Student: This nanobody covers a largely helical surface on a DUF3024 domain-containing protein from Chitinophagaceae.

Target: MCCGKSWVSHRYEQENLNECPFLFLQSMAFTSEQIDSITTLMDVYIAARRPPEHMRAQLDLGWRFDGLSLFIFEIRPQWNDHSVILHHDFAKATWVESKKQWNIYWHRASGKWQVYEPLQWAGNLQRFLLEVTKDPHHCFRG

Starting binder: QVQLVETGGGLVQPGGSLRLSCTASGFIFNIEFATWYRQAPGKQRELVAVISVRDGSANYTDSVRGRFTISRDNTKNMVYLQMNSLKPEDTAVYYCNVNFSDSWGQGTQVTVSS

In silico complex, binder last:
């Protein structure tokens, strides 16, 4: 997944929003204060959950925004071509401003995002991270 | 389940310093993260700092970066917030939290005023 080097645990924008400013402007994006708070928390969270340095070429972790959704993903090289890096999103939280809450989803093997029934929403990002870490129903990382 | 006690607040002049302490007790056998939040009158509680207890890595929101330092002492189940170069906008009740739990202490008041 990583090309033989450690991954940055920062936000990772897969769709390359910087190449399409109109898509960025059309997004109801987080405020700068929200981005600051989320990034502050997520960078430490991912840094603490990453595997040891020597294992990161085989499995690493990352996080990103896309619109109002926050994703956590595994990073792995493709088994038959290690120059191909695969991201597997396993947890998603979507901010709903009208309700001041994060709606929580898990990623089915089918590729579909499904509402996480045991905790369908959380009032703060911290509660979502606690649930993903405990993974008590094995929905996120099996 | 976890009980949190914040201490060290007080009245200080702008440019001054304070050190806050957080004692965590109860069933907290496996602390992985500690955080500091603050809440000014009429505002929502906001994140200030986070630390991974295991490896000591820390991060801060922009408003306090470079002025505040979060740290821990695992032997005493203590978390600290060193606050330097204090400004009036730092006036708030400060709360610690461990492992992103729903448990909160009473907080400690910090007032920065001339």
């Amino acid at each position: 997944m990583c090309c033989g080097k450690s991954w940055v645990s920062h936000r990772y924008e897969q769709e390359n929003l910087n190449e399409c400013p109109f898509l960025f402007l059309q997004s109801m994006a987080f405020t700068s204060e929200q981005i600051d708070s989320i990034t502050t928390l997520m960078d430490v969270y991912i840094a603490a959950r990453r595997p040891p340095e020597h294992m990161r070429a085989q499995l690493d972790l990352g996080w990103r925004f896309d619109g109002l959704s926050l994703f956590i993903f595994e990073i792995r090289p493709q088994w038959n071509d290690h120059s191909v890096i695969l991201h597997h999103d396993f947890a998603k939280a979507t901010w709903v401003e009208s309700k001041k809450q994060w709606n929580i989803y898990w990623h089915r093997a089918s590729g579909k995002w499904q509402v996480y029934e045991p905790l369908q929403w959380a009032g703060n990002l911290q509660r979502f991270l606690l649930e993903v870490t405990k993974d008590p129903h094995h929905c996120f990382r099996g | 389940q976890v009980q949190l006690v914040e201490t060290g607040g007080g009245l200080v002049q702008p440019g001054g310093s304070l050190r806050l302490s957080c004692t965590a007790s109860g069933f907290i056998f496996n602390i992985e993260f500690a955080t500091w939040y603050r809440q000014a009158p009429g505002k929502q509680r906001e994140l200030v700092a986070v630390i991974s207890v295991r490896d000591g890595s820390a991060n801060y929101t922009d408003s306090v970066r470079g002025r505040f330092t979060i740290s821990r002492d695992n032997t005493k189940n203590m978390v600290y917030l060193q606050m330097n170069s204090l400004k009036p906008e730092d006036t708030a009740v400060y709360y610690c939290n461990v492992n992103f739990s729903d448990s909160w202490g009473q907080g400690t008041q910090v007032t920065v005023s001339s």

Tutor: All structures and outcomes here are computed, so read them as informed guesses rather than measurements. Numbering is sequential along each chain, without any antibody scheme. Changes are always in the binder, and each trial is compared with the template, the best design so far.

Student: Take Ser57Leu, Asn59Gln and Phe100Met. Ser57 grazes target Val44, Asn59 hydrogen-bonds to Thr40's backbone, and Phe100 rests against Leu41, Tyr45, Gln126 and Leu129. Does affinity improve?

Tutor: No, predicted affinity is steady, so the template stays. Leu57 and Gln59 pack on Val44, and Met100 trades Leu41 for Leu130 and Thr133. Binder positions 59 and 60 lose their hydrogen bonds to Thr40, perhaps cancelling any gain.

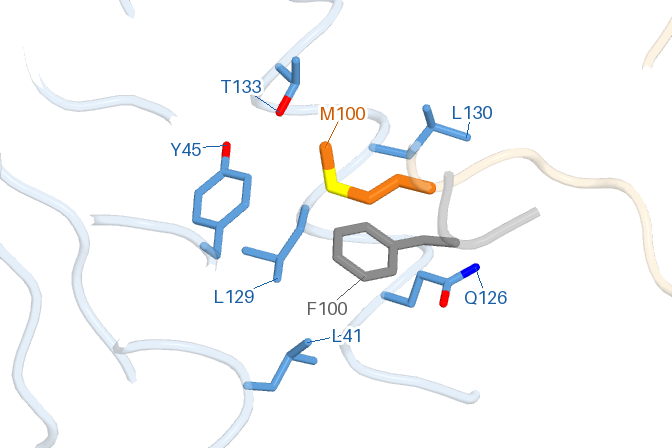
Phe100Met, old side chain gray and new orange, with target Leu41, Tyr45, Gln126, Leu129, Leu130 and Thr133 in blue. In every panel, a dashed line is a polar contact in that particular model; the text counts only contacts that most of the models share.

Student: Is binding diminished by Phe33Leu, Val50Ile and Asn59Phe? Phe33 lies on target Val44, Tyr45 and Ala48, Val50 on Thr40, Leu41 and Val44, and Asn59 on Thr40.

Tutor: Yes, sharply, in the prediction. No reliable pose emerges. All three new residues are hydrophobic, so shape or Asn59's hydrogen bond may matter more than greasiness.

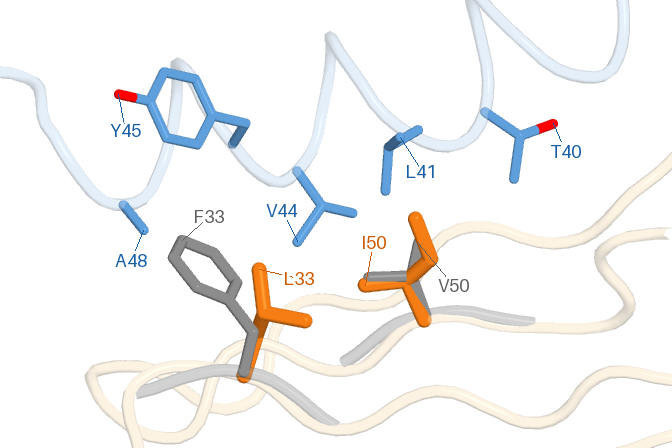
Phe33Leu and Val50Ile overlaid on the template pose, near target Thr40, Leu41, Val44, Tyr45 and Ala48.

Student: With those same residues facing the target helix, is binding better after Phe33Met, Ser57Leu and Asn59Thr, or not?

Tutor: It is predicted to be far worse, with placement uncertain. Leu57 is tolerated in the first trial, so suspicion falls on losing the flat ring at 33 or the amide at 59.

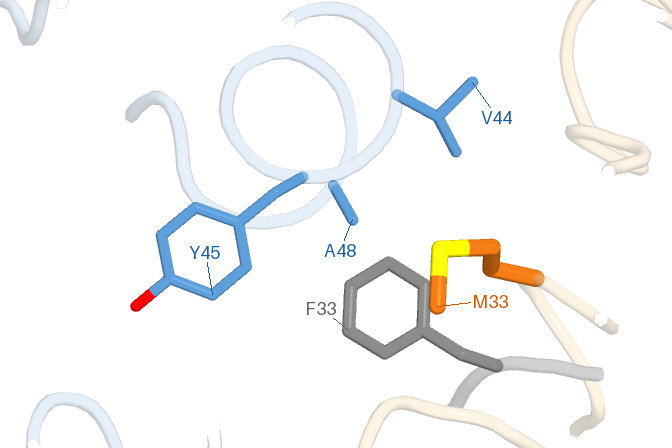
Phe33Met beside target Val44, Tyr45 and Ala48.

Student: Ser52 brushes target Val44 and Ala48, while Asn59 bonds to Thr40. Do Ser52Ala and Asn59Thr improve affinity?

Tutor: No, predicted affinity drops steeply, leaving no dependable pose. Alanine removes only a hydroxyl, whereas threonine, short and branched, may not reach Thr40's backbone.

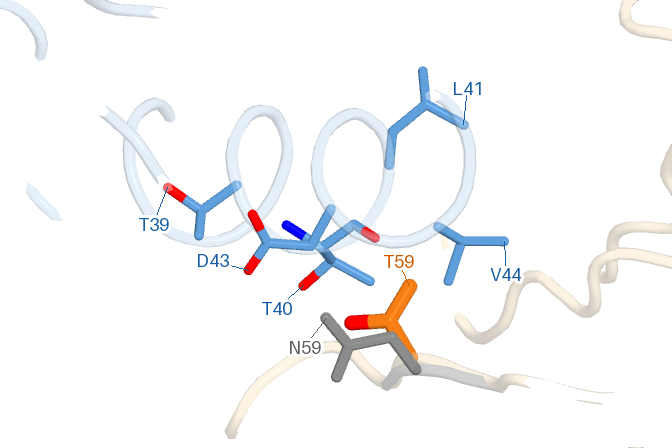
Asn59Thr overlaid on the template pose, around target Thr40 and Val44.

Student: Val50 and Ser52 both meet target Val44. Is binding diminished in the Val50Phe, Ser52Tyr variant?

Tutor: Yes, modelled binding is greatly diminished, and the pose is unresolved. Two rings replacing small side chains probably crowd the helix.

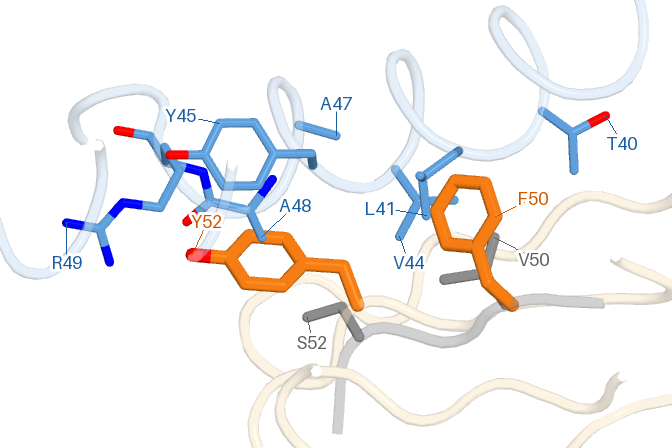
Val50Phe and Ser52Tyr overlaid on the template pose, near target Leu41, Val44 and Ala48.

Student: Next come Phe33Tyr, Asp55Ile and Ser57Ile. Phe33 covers target Val44, Tyr45 and Ala48, Asp55 has no lasting contact, and Ser57 skims Val44. Better, or not?

Tutor: Much worse, by prediction, with no trustworthy pose. Burying tyrosine's hydroxyl on a nonpolar patch could be costly, though this trial cannot separate the changes.

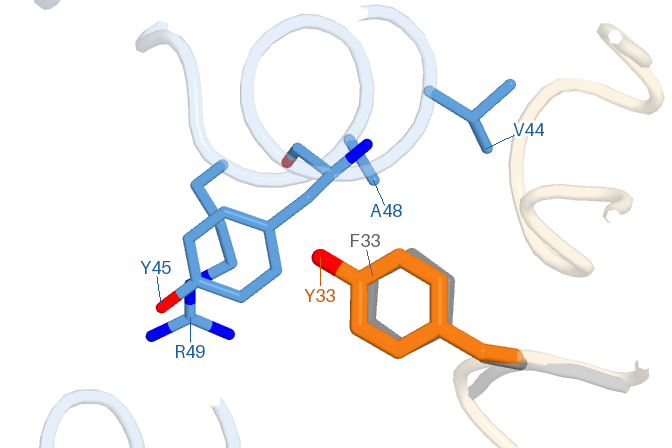
Phe33Tyr overlaid on the template pose, beside target Val44, Tyr45, Ala48 and Arg49.

Student: Do Ser52Tyr and Phe100Lys improve affinity? Ser52 is near target Val44 and Ala48, and Phe100 sits among Leu41, Tyr45, Gln126 and Leu129.

Tutor: No, predicted affinity falls heavily, and the binder docks differently. Tyr52 hydrogen-bonds to target Gln58 and packs on Leu59 and Arg76, while Lys100 meets His54. The original site plausibly resists bulk at 52 or charge at 100.

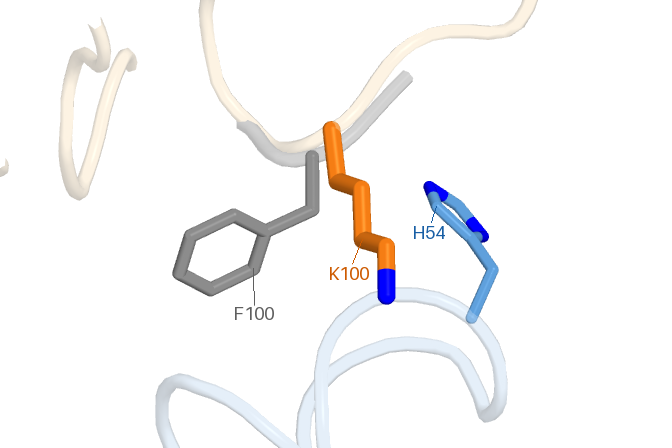
Phe100Lys beside target His54, with the old binder laid onto the new pose.

Student: Glu32 forms a salt bridge with target Arg49, and Val50 contacts Thr40, Leu41 and Val44. Is binding diminished by Glu32Trp and Val50His?

Tutor: Yes, the predicted loss is large, and no pose is convincing. Tryptophan cannot keep the salt bridge, and histidine brings polar bulk to nonpolar neighbors; either might be responsible.

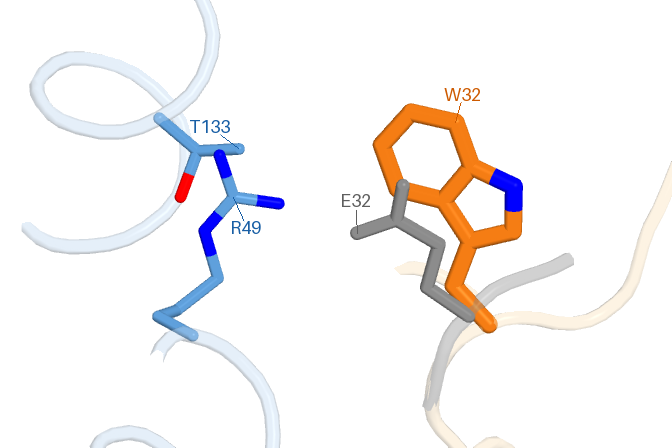
Glu32Trp overlaid on the template pose, near target Arg49 and Thr133.

Student: Ser52, Ser57 and Ala58 all lightly touch target Val44, and Ser52 also Ala48. Is binding better after Ser52Ala, Ser57Asp and Ala58Gln?

Tutor: Better, yes, as modelled, and this becomes the template. Contacts stay light, with Asp57 also brushing Ala47, and do not explain the gain. Since Ala52 is acceptable here, Thr59 looks the likelier culprit in their earlier pairing.

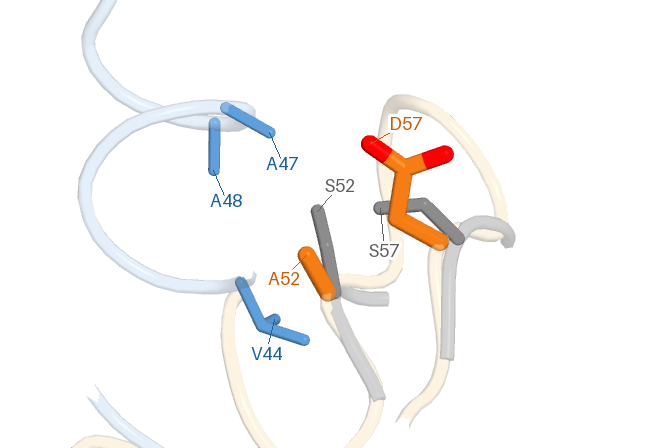
Ser52Ala and Ser57Asp beside target Val44, Ala47 and Ala48.

Student: Ile28 has no regular target contact, and Asp55 now grazes Ala47 and Ala48. Do Ile28Thr and Asp55Ile improve affinity?

Tutor: Yes, predicted affinity improves, and both carry forward. Ile55 packs against those alanines, and binder Arg54 gains a hydrogen bond to Ala48's backbone. A hydrophobic side chain probably suits their methyl groups better than a carboxylate, although Thr28, still out of contact, could contribute.

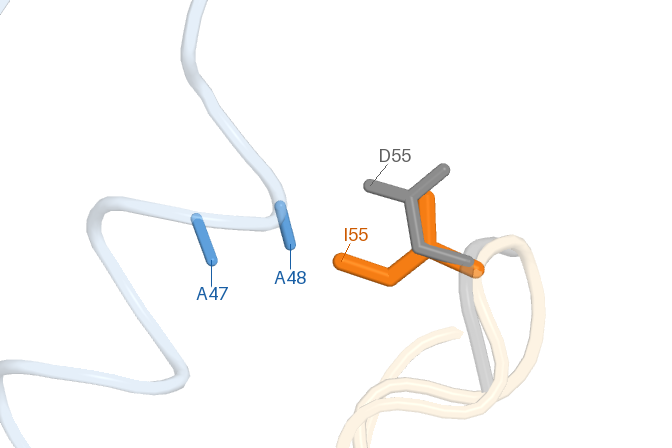
Asp55Ile beside target Ala47 and Ala48.

Student: Arg54 and Ile55 hold those contacts, and Phe100 now also reaches target Leu130. Is binding diminished by Arg54Leu, Ile55Leu and Phe100Leu?

Tutor: Yes, severely in the model, which cannot settle on a pose. Leucine lacks arginine's side-chain hydrogen bonding and phenylalanine's broad face, either of which may matter.

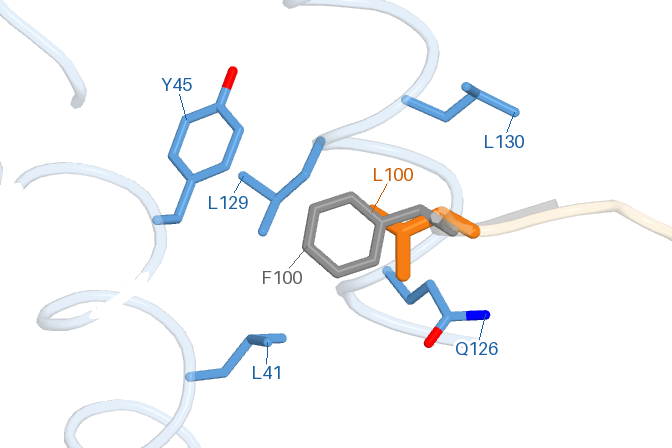
Phe100Leu overlaid on the template pose, among target Leu41, Tyr45, Gln126, Leu129 and Leu130.

Student: Consider Ala52Leu, Asn59Leu and Asp102Lys. Ala52 skims target Val44 and Ala48, Asn59 bonds to Thr40, and Asp102 forms a salt bridge with Arg127. Better, or not?

Tutor: Predicted binding is far worse, without a credible pose. Lysine could repel Arg127, Leu52 may crowd the helix, and Leu59 has no amide to offer.

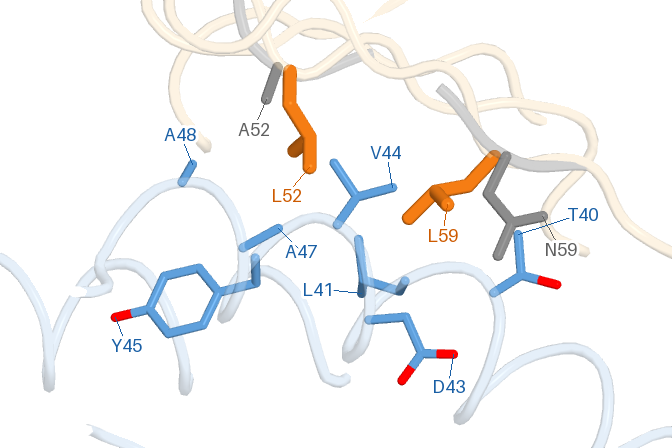
Asn59Leu and Ala52Leu overlaid on the template pose, near target Thr40, Val44 and Ala48.

Student: Gly56 makes no consistent target contact, and Ser101 brushes Gln126 and Leu130. Do Gly56Asn and Ser101Ile improve affinity?

Tutor: Yes, computed affinity improves, giving a new template. Asn56 stays clear of the target and Ile101 still touches lightly. Binder Asp102 now packs on Arg127, while Phe100 loses Leu130. These shifts offer no clear explanation.

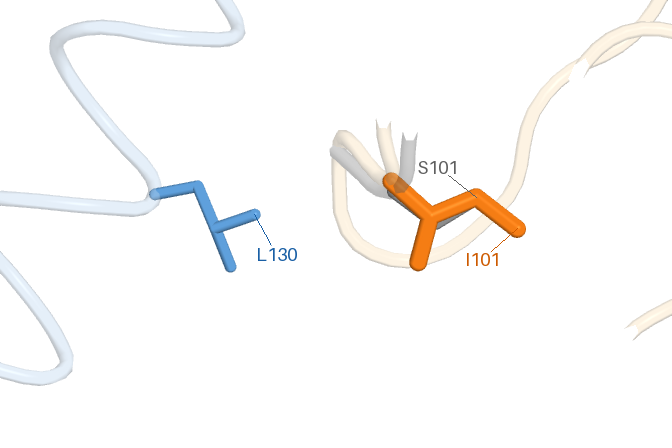
Ser101Ile beside target Leu130.

Student: Asn59 bonds to target Thr40, and Asp102 leans on Arg127. Is binding diminished by Asn59Ile and Asp102Thr?

Tutor: Yes, it is expected to weaken greatly, and the pose is uncertain. Losing the amide or the negative charge could account for that.

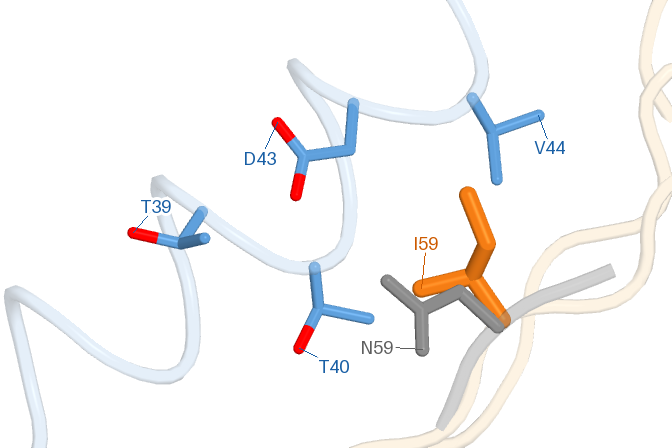
Asn59Ile overlaid on the template pose, around target Thr40 and Val44.

Student: Asn97 hydrogen-bonds to target Gln126, near Asp102's contact with Arg127. Is binding better after Asn97Gln and Asp102Leu?

Tutor: No, it is predicted to be much worse. Gln97 only grazes Gln126, and binder Trp104 loses its packing there. Leu102 still meets Arg127, but without charge. Amide length and charge pairing may both count.

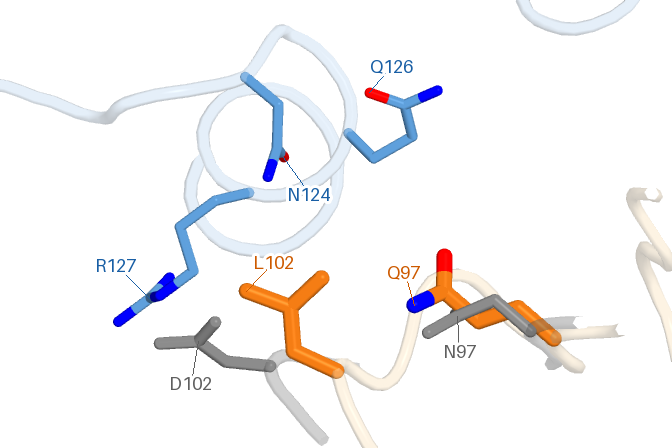
Asp102Leu and Asn97Gln beside target Asn124, Gln126 and Arg127.

Student: Do Val50Gln, Gln58Tyr and Asn59His improve affinity? Val50 sits on target Thr40, Leu41 and Val44, Gln58 skims Val44, and Asn59 bonds to Thr40.

Tutor: No, predicted affinity plunges, and no pose is reliable. Glutamine may be too long and polar for valine's place, and histidine may not reproduce asparagine's bond.

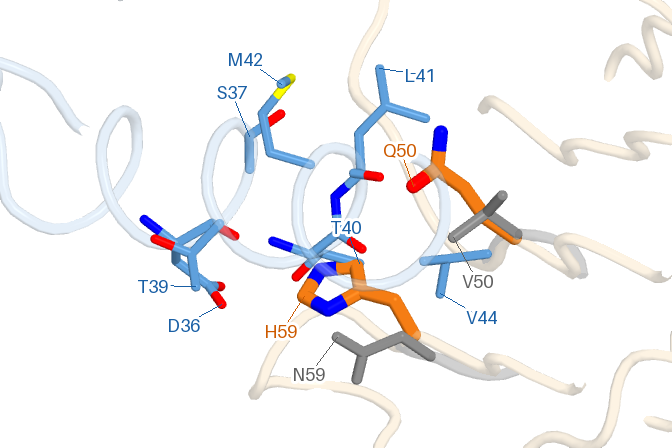
Asn59His and Val50Gln overlaid on the template pose, near target Thr40, Leu41 and Val44.

Student: Asp57 brushes target Asp43, Val44 and Ala47, while Phe100 covers Leu41, Tyr45, Gln126 and Leu129. Is binding diminished by Asp57Arg and Phe100Arg?

Tutor: Yes, drastically in the prediction, with the docking left unclear. As with lysine, a charge at 100 probably suits this largely hydrophobic patch poorly.

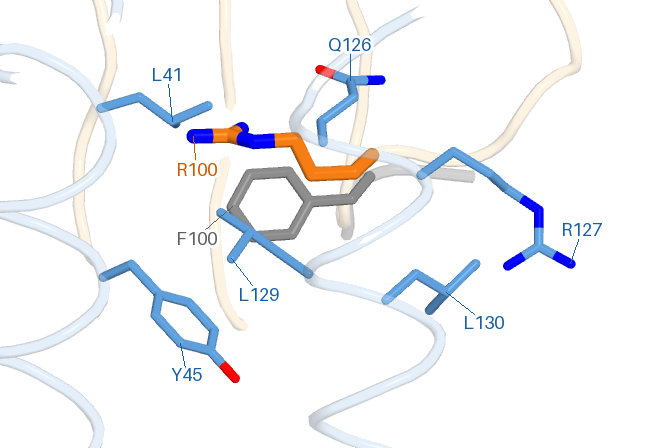
Phe100Arg overlaid on the template pose, among target Leu41, Tyr45, Gln126 and Leu129.

Student: Is binding better after Asp57Ile, Gln58Thr and Ile101Ser? The first two old residues graze target Val44, and Ile101 grazes Gln126 and Leu130.

Tutor: Not better; predicted binding is about unchanged, so the template stays. The new contacts remain light, and binder Asp102 stops packing on Arg127. These positions seem tolerant, and Ile101 may not be essential to the earlier gain.

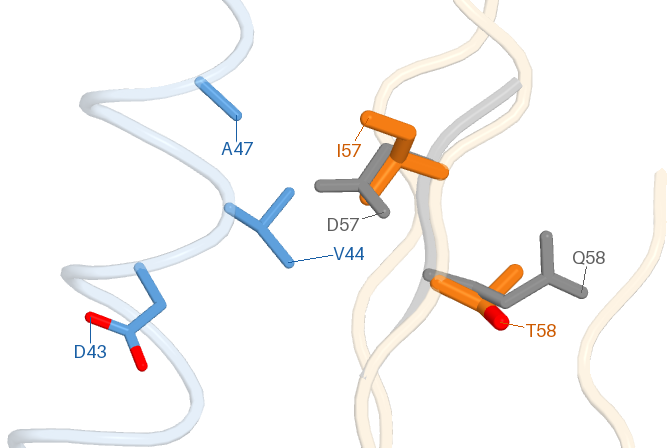
Asp57Ile and Gln58Thr beside target Asp43, Val44 and Ala47.

Student: Which design is best overall?

Tutor: The template carrying Ile28Thr, Ser52Ala, Asp55Ile, Gly56Asn, Ser57Asp, Ala58Gln and Ser101Ile. It is predicted to bind far better than the start, with a confidently modelled interface.

Its sequence: QVQLVETGGGLVQPGGSLRLSCTASGFTFNIEFATWYRQAPGKQRELVAVIAVRINDQNYTDSVRGRFTISRDNTKNMVYLQMNSLKPEDTAVYYCNVNFIDSWGQGTQVTVSS

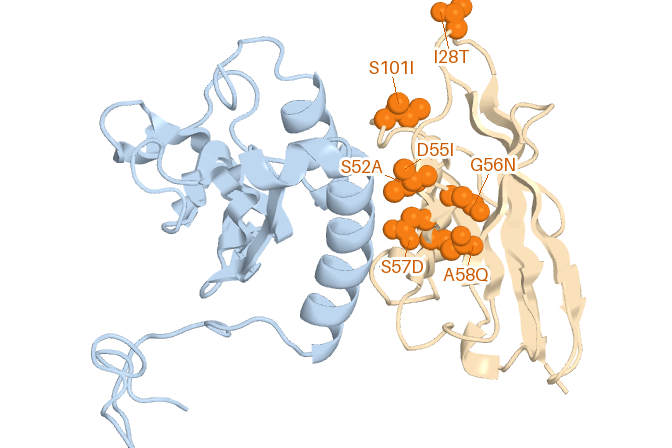
The whole complex, target pale blue and binder pale orange, with side chains that differ from the start as orange spheres.

Student: What does this target want from a binder?

Tutor: The predictions favor preserving a hydrophobic core: binder Phe33, Leu47, Val50 and Phe100 over target Leu41, Val44, Tyr45, Ala48 and Leu129, extended by Ile55 on Ala47 and Ala48. Methionine can be tolerated at 100.

Around it they favor polar anchors: binder Asn59 and Tyr60 bonding to target Thr40, Arg54 to Ala48, and Tyr37 and Asn97 to Gln126, with Asp102 beside Arg127. Binder positions 57, 58 and 101 allow more variety.

They disfavor replacing Phe33, enlarging 50 or 52, putting positive charge at 100, removing the acid at 102, and abandoning an amide at 59. Since every trial combines changes, each of these preferences remains an inference.